# Antibody recognition of a helical surface on a DUF4224 protein

A surface that mixes acidic, polar and hydrophobic groups poses a chemical problem: a binder must cover the nonpolar patches without depriving their polar neighbours of hydrogen bonds. The largely helical site on this DUF4224 domain-containing protein from Herbaspirillum offered such a mixture to an antibody Fv. All structures and changes in binding were predicted by computation, and none was checked experimentally.

Target sequence: MFLNDEELFELTGKQRASSQQKALNQMGITFRVRADGKTLVLKETIHQLFSEKPPSTPKREFKMNLEKAK

Starting Fv: VH: QVQLVQSGAEVKKPGSSVKVSCKASGGSLSHIGISWVRQAPGQGLEWMGWISSFFDITNYAQKFQGRVIITADESSNTAYMELNSLKSEDTAVYYCAKSARGLNGEYLSLGDQILDIWGQGTMVTVSS VL: DIVLTQTPLSLPVSLGDQASISCRSSQSLLSSNGDNSLHWYLQKPGQSPKLLIYKASNRLSGVPDRFSGSGSGTDFTLKISRVEAEDLGVYFCSQSYGFRPLTFGAGTKLELK

In silico complex, binder last:
């Protein structure tokens, strides 16, 4: 499930796609850009960022900010 | 304006647990990120963790991972911090503080954890 | 974790003096959007910390203009142009870079000589 527009605004504080993408990069949150320029963020990506699970992919190849809460 | 009111002082024995409450008024916890920060007597500030009720996520400082549980109850507009396996080193004032969502006309991101409103603090004393 | 080093730890002053407090970060706090995720708090005796300055240089509404913050990247300064009695207490810098664990400097106690 992708974040809806309200959830994206709550996360980023921004409405413009370019501003949202800058905020997501600063937070270390993986996103995709749809063909029309819309920002797409999976809900699971947010929860994985705060997960204690071992990473299933190389952290730095996706520029994910993976710090385990311990 | 949002206000945060914490539960009263507690005296605990080593090995026990404490649960501190932080009741919000003037705003809903569903849109407020809450951090917990402690201060041992005569010492500096130490961030313990944080909760976002909107996203149902928590983040804990590594030092406290496995001992701290931060929760929120939206129906009572109250956040909680529970610290388990208490030691004498856990004697401190425990603060809740909210993350700012807007400052000087600028809306902030969830990651801009700037603590603009603080509770009054809760003294927790751990002694045998 | 990002380490913040404050100097001095104690700053004795007379009322009306200028005061200067340094905060140095173990890594850059400058983001690609030009923001520095470095904030300043004041804790007066017996009180909770209060936010003064956010993102290095922005005064919170209601904070007197005698307070100013500056710096970028790893080196930050808080200045008070004319110290008043209400300014006494412990000053903490804090960082909120990304979703990394928040950290604080050890504090600088501003006190009368």

Numbering is sequential along each chain. Antibody residues are marked VH or VL, and unmarked residues belong to the target. Each trial was built on and compared with the reference, the best design up to that point.

## The heavy chain at the acidic helix

Trial 1 introduced VH F55M in CDR-H2, where the phenylalanine lay against L3, E7, E10 and L11 and made a backbone hydrogen bond to H47. The variant underperformed in silico by a wide margin. No reliable binding geometry emerged. Methionine is also hydrophobic, so the rigid, broad shape of the ring was probably what mattered.

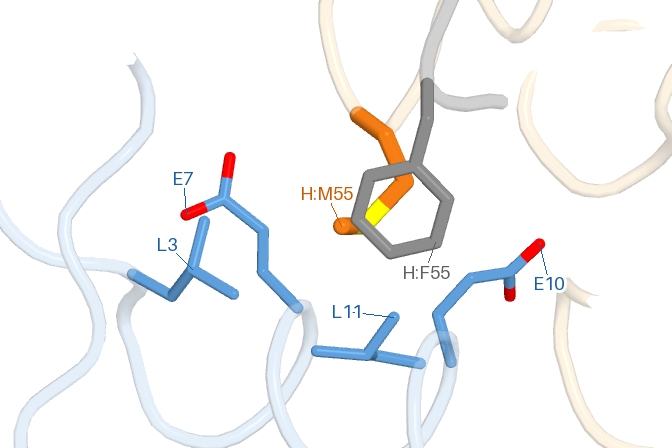
VH F55M beside target L3, E7, E10 and L11, with the old side chain gray, the new one orange and target residues blue. The close-ups each come from a single predicted structure, whose polar contacts are dashed; only those that persist from model to model count as bonds in the text.

In trial 2, VH R101N replaced a CDR-H3 arginine that rested on E10, formed a salt bridge with it and hydrogen-bonded to its backbone. This design underperformed in silico, and its placement on the target was uncertain. Asparagine is shorter and neutral, and presumably could not supply the reach or the charge to hold E10.

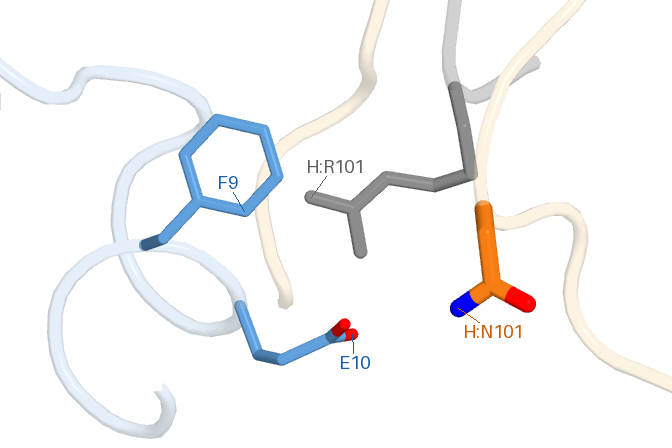
VH R101N near target F9 and E10.

VH F54R, in trial 3, exchanged a CDR-H2 ring that covered E6, E7 and E10. The reference outperformed it in silico. The arginine formed salt bridges with E6 and E10, but the E7 contact disappeared and the Fv shifted. Nonpolar cover of the glutamates' carbon chains may have been worth more than ion pairs that must compete with water.

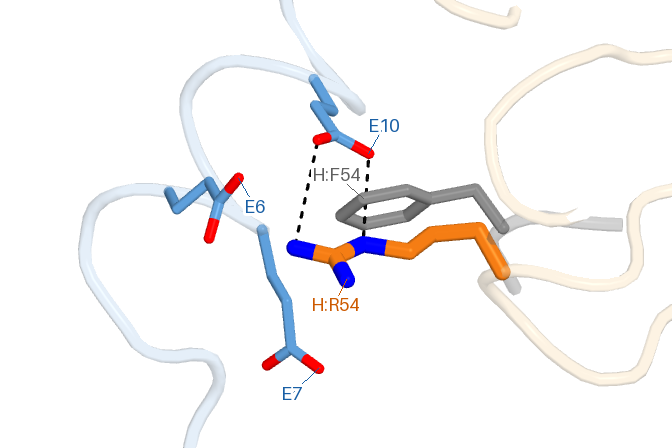
VH F54R with target E6, E7 and E10.

## Around Q26 and F50

Trial 4 tested VL G98N at a CDR-L3 glycine that only grazed Q26 and M27. It outperformed the starting design in silico and became the reference. The binding geometry moved, and the asparagine settled against M27. A small polar side chain plausibly filled space that glycine had left empty.

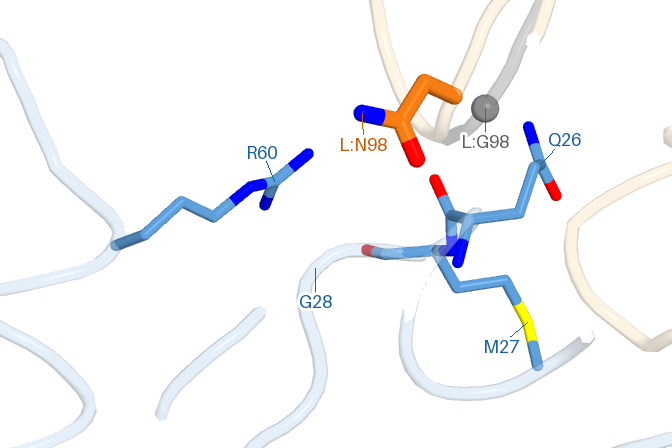
VL G98N with target Q26, M27, G28 and R60.

The CDR-H2 isoleucine changed in trial 5, VH I57F, sat against I46 and F50. In silico, the edit underperformed. The new ring kept only F50, and the Fv moved: VH H31 gained a hydrogen bond to E10, while VH F55 lost its bond to H47 and VL F99 lost touch with I29. The larger residue may have pushed neighbouring contacts out of register.

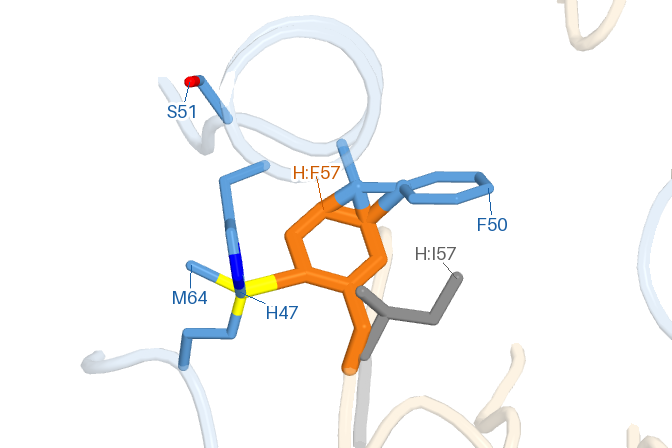
VH I57F near target H47, F50, S51 and M64, with the old binder superposed on the new pose.

Trial 6 made VL S31L in CDR-L1, where serine rested on Q26. Leucine outperformed serine in silico and was carried forward with VL G98N. Its partner was still Q26, so the benefit may have come from fuller coverage of that side chain, to which nearby VL N33 offered a hydrogen bond.

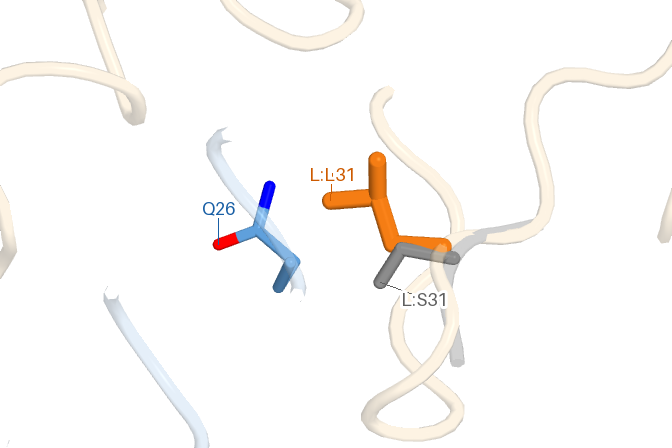
VL S31L beside target Q26.

## Along CDR-H2 and CDR-H3

In trial 7, VH G111L added a side chain at a CDR-H3 position in marginal contact with M27. The result underperformed in silico. Leucine reached L11, VH S109 hydrogen-bonded to the L11 backbone, and VH L110 gained packing and a backbone bond with E10. However, VH S109 left T12 and M27, and VH F55 left E7. Accommodating the bulk apparently rearranged the loop at a net cost.

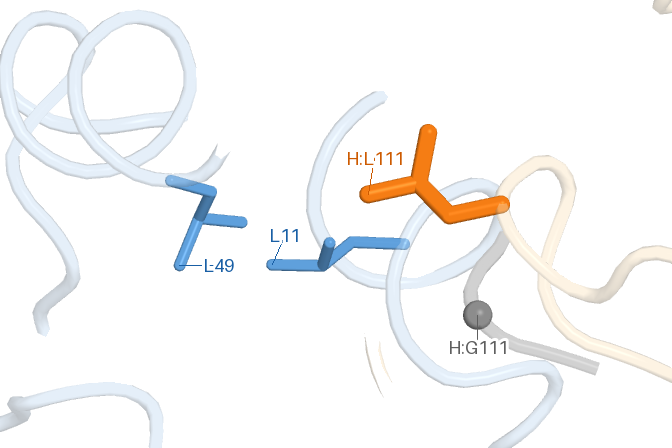
VH G111L near target L11 and L49, with the old binder overlaid on the new pose.

Trial 8, VH F54Y, added a hydroxyl to the ring over E6, E7 and E10. The variant matched the reference in silico and was not kept. Tyrosine touched E7 and E10 but not E6, and VH F55 lost its E7 contact. The preserved ring seemed to provide enough cover.

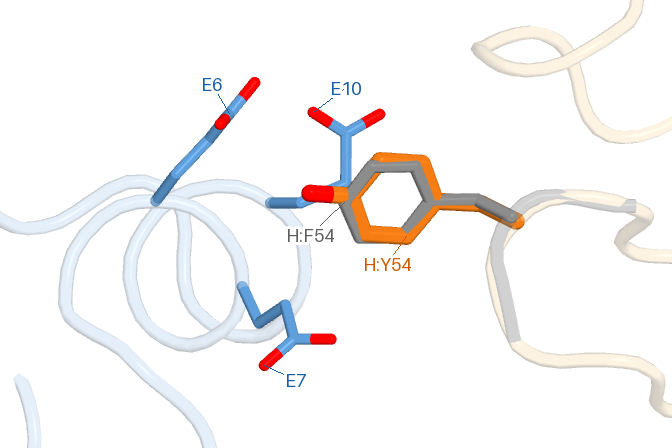
VH F54Y with target E6, E7 and E10.

VH D56F, in trial 9, replaced a CDR-H2 aspartate that just brushed H47. It underperformed in silico. Phenylalanine came no more firmly into contact, and the backbone hydrogen bond from VH F55 to H47 was lost. The aspartate may have supported the loop shape needed for that bond.

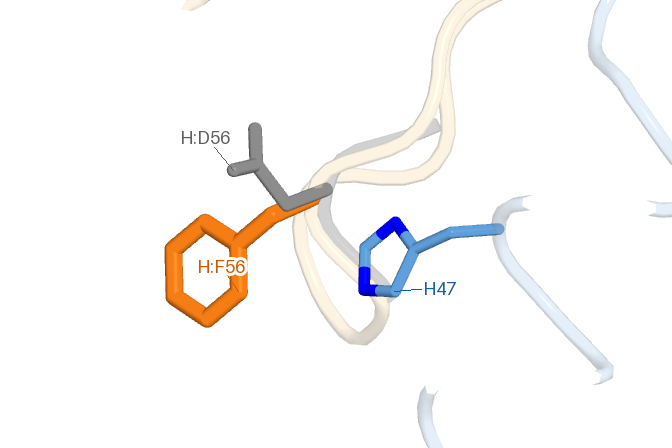
VH D56F beside target H47.

Trial 10 introduced VH S53T at a CDR-H2 position with no persistent target contact. The two designs were level in silico, and serine stayed. Threonine also remained clear of the target, consistent with room for an extra methyl group.

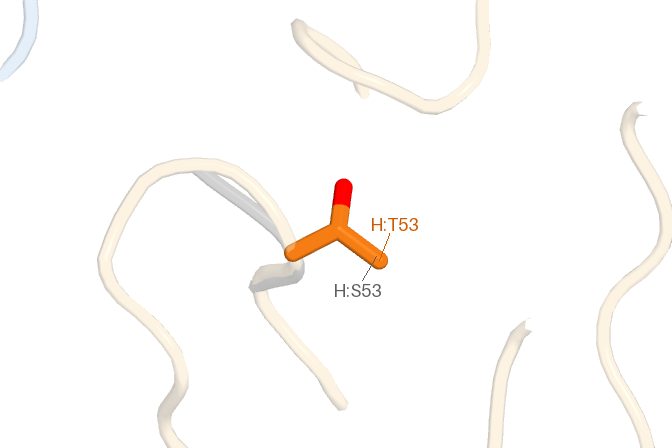
VH S53T, with no target residue near enough to be drawn.

In trial 11, VH Y107P removed a CDR-H3 ring that lay on F9 and G13. Proline underperformed tyrosine in silico. It retained G13 but not F9, suggesting a cost from lost aromatic packing, although proline could also have constrained the loop.

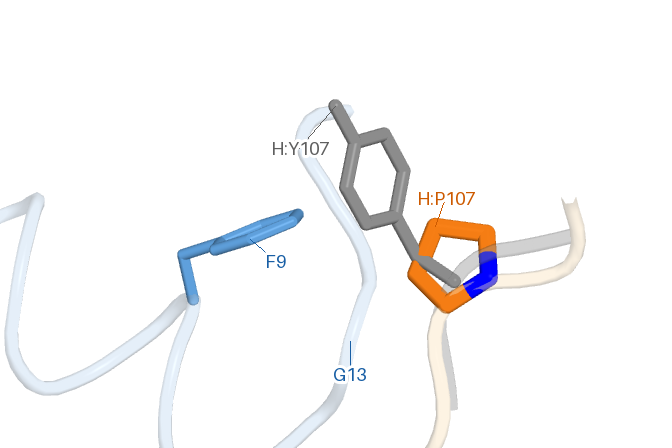
VH Y107P with target F9 and G13.

Trial 12 applied VH G102Q to a CDR-H3 glycine that had no lasting contact with the target. This variant outperformed the reference in silico and replaced it, retaining both VL edits. Glutamine made no consistent contact either, so the contacts did not explain the gain. Reduced loop flexibility was one possibility.

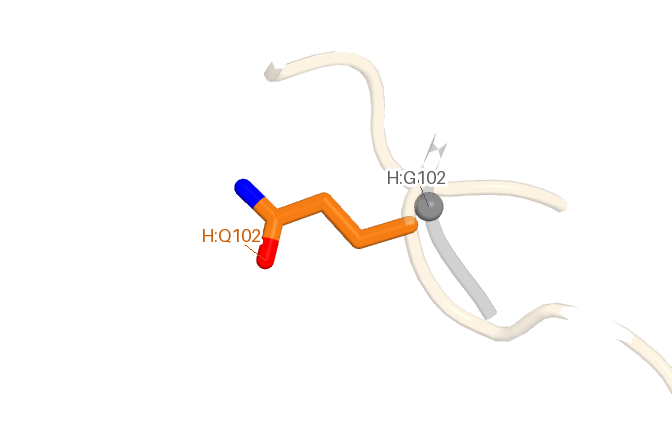
VH G102Q, with no target residue within drawing distance.

## CDR-L3 and CDR-H2 across the site

Trial 13, VL F99H, altered the CDR-L3 ring nestled among M27, I29, L49 and F50. The variant underperformed greatly in silico. Histidine held L49 and F50 but lost M27 and I29; VH L110 picked up F50, and VH F55 lost I46. A smaller, polar ring was probably a poor match for this hydrophobic cluster.

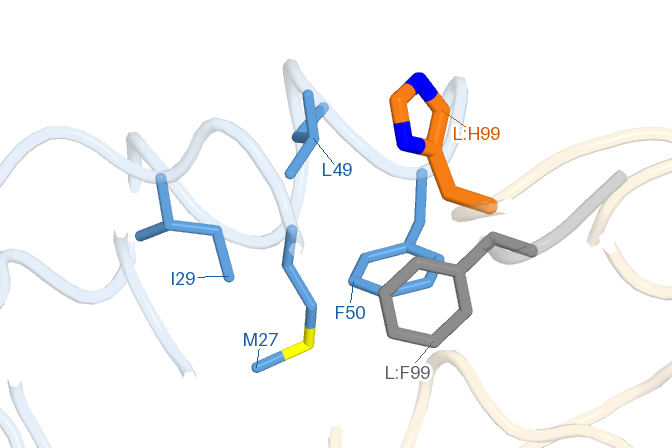
VL F99H among target M27, I29, L49 and F50.

VL N98P, in trial 14, replaced the asparagine that in the current reference hydrogen-bonded to both the side chain and backbone of Q26. In silico it underperformed by a large margin. Proline only skimmed Q26 and M27. It has no hydrogen-bond donor, which likely accounted for much of the loss.

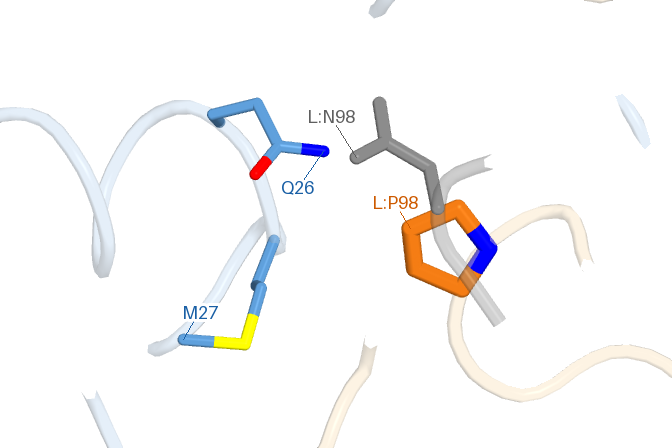
VL N98P near target Q26 and M27.

Trial 15 placed a branched aliphatic residue, through VH F54I, at the position covering E6, E7 and E10. It performed on a par with the reference in silico and was not adopted. Isoleucine lay on E7 and E10. Together with the tyrosine and arginine variants, this suggested that nonpolar bulk mattered more than aromaticity or contact with E6.

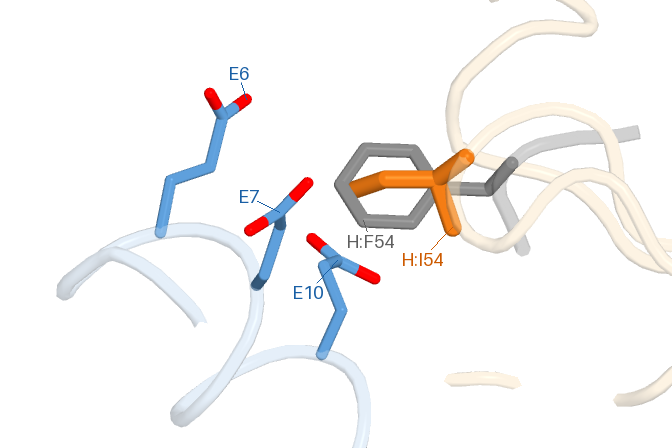
VH F54I with target E6, E7 and E10.

In trial 16, VL N98E substituted an acid for the amide bonded to Q26. The reference far outperformed it in silico. Glutamate made only glancing contact with Q26 and no hydrogen bonds to it. A carboxylate cannot donate to a backbone carbonyl, and its charge and length may have added a penalty. Like the proline result, this pointed to a need for a compact donor.

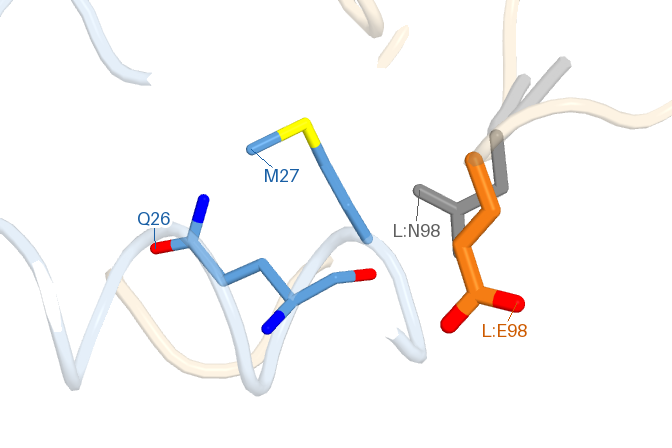
VL N98E near target Q26 and M27.

Trial 17 tested VL F99Q at the ring contacting M27, I29, L49 and F50. Glutamine underperformed in silico, though less severely than histidine had. It too kept only L49 and F50, with VH L110 gaining F50. Both polar replacements thus left M27 and I29 without this partner, the probable source of their shared deficit.

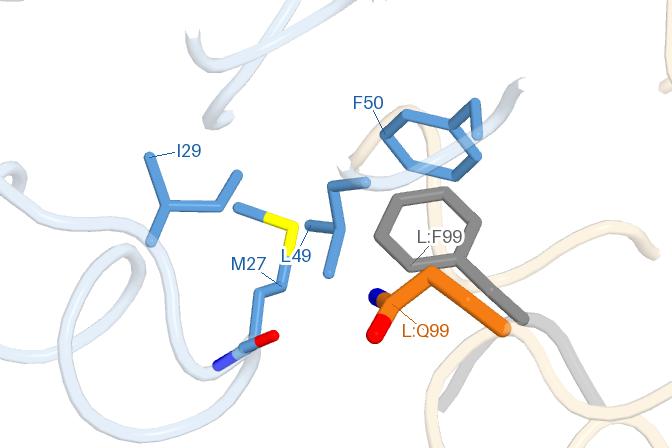
VL F99Q among target M27, I29, L49 and F50.

## The selected complex

The best design was that of trial 12, VH G102Q + VL S31L + VL G98N. It outperformed the starting Fv in silico by a wide margin, although its modelled interface was only moderately certain.

Selected Fv: VH: QVQLVQSGAEVKKPGSSVKVSCKASGGSLSHIGISWVRQAPGQGLEWMGWISSFFDITNYAQKFQGRVIITADESSNTAYMELNSLKSEDTAVYYCAKSARQLNGEYLSLGDQILDIWGQGTMVTVSS VL: DIVLTQTPLSLPVSLGDQASISCRSSQSLLLSNGDNSLHWYLQKPGQSPKLLIYKASNRLSGVPDRFSGSGSGTDFTLKISRVEAEDLGVYFCSQSYNFRPLTFGAGTKLELK

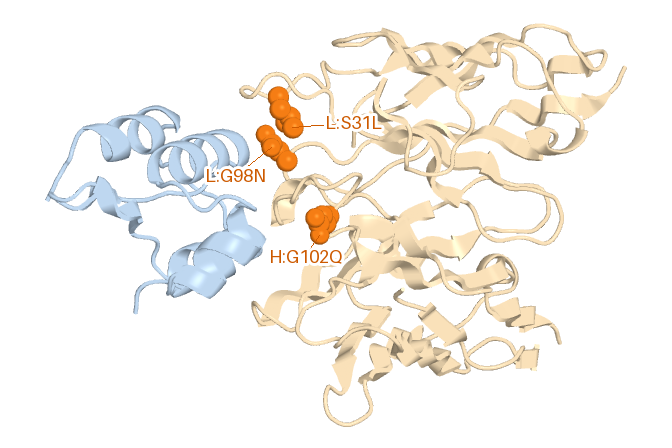
The whole final complex, with the target pale blue, the Fv pale orange and side chains that differ from the start as orange spheres.

## What the target wants from a binder

The predictions favored phenylalanine at VL 99 for the M27, I29, L49 and F50 cluster, and at VH 55 against E7, E10, L11 and I46, with its backbone bonded to H47. They also favored arginine at VH 101 to pair with E10, tyrosine at VH 107 over F9 and G13, and isoleucine at VH 57 against I46 and F50. VH 54 accepted phenylalanine, tyrosine or isoleucine.

Around Q26, the preferred combination was a short hydrogen-bonding amide at VL 98 and leucine at VL 31, alongside the untested VL N33. Glutamine was favored over glycine at VH 102 despite making no steady contact.

The predictions disfavored polar residues at VL 99, proline or glutamate at VL 98, arginine at VH 54, and giving up the VH 55 ring, the VH 107 ring or the VH 101 arginine. Extra bulk at VH 56, VH 57 and VH 111 was also unfavorable, and in each case it came with the loss of contacts elsewhere in the interface.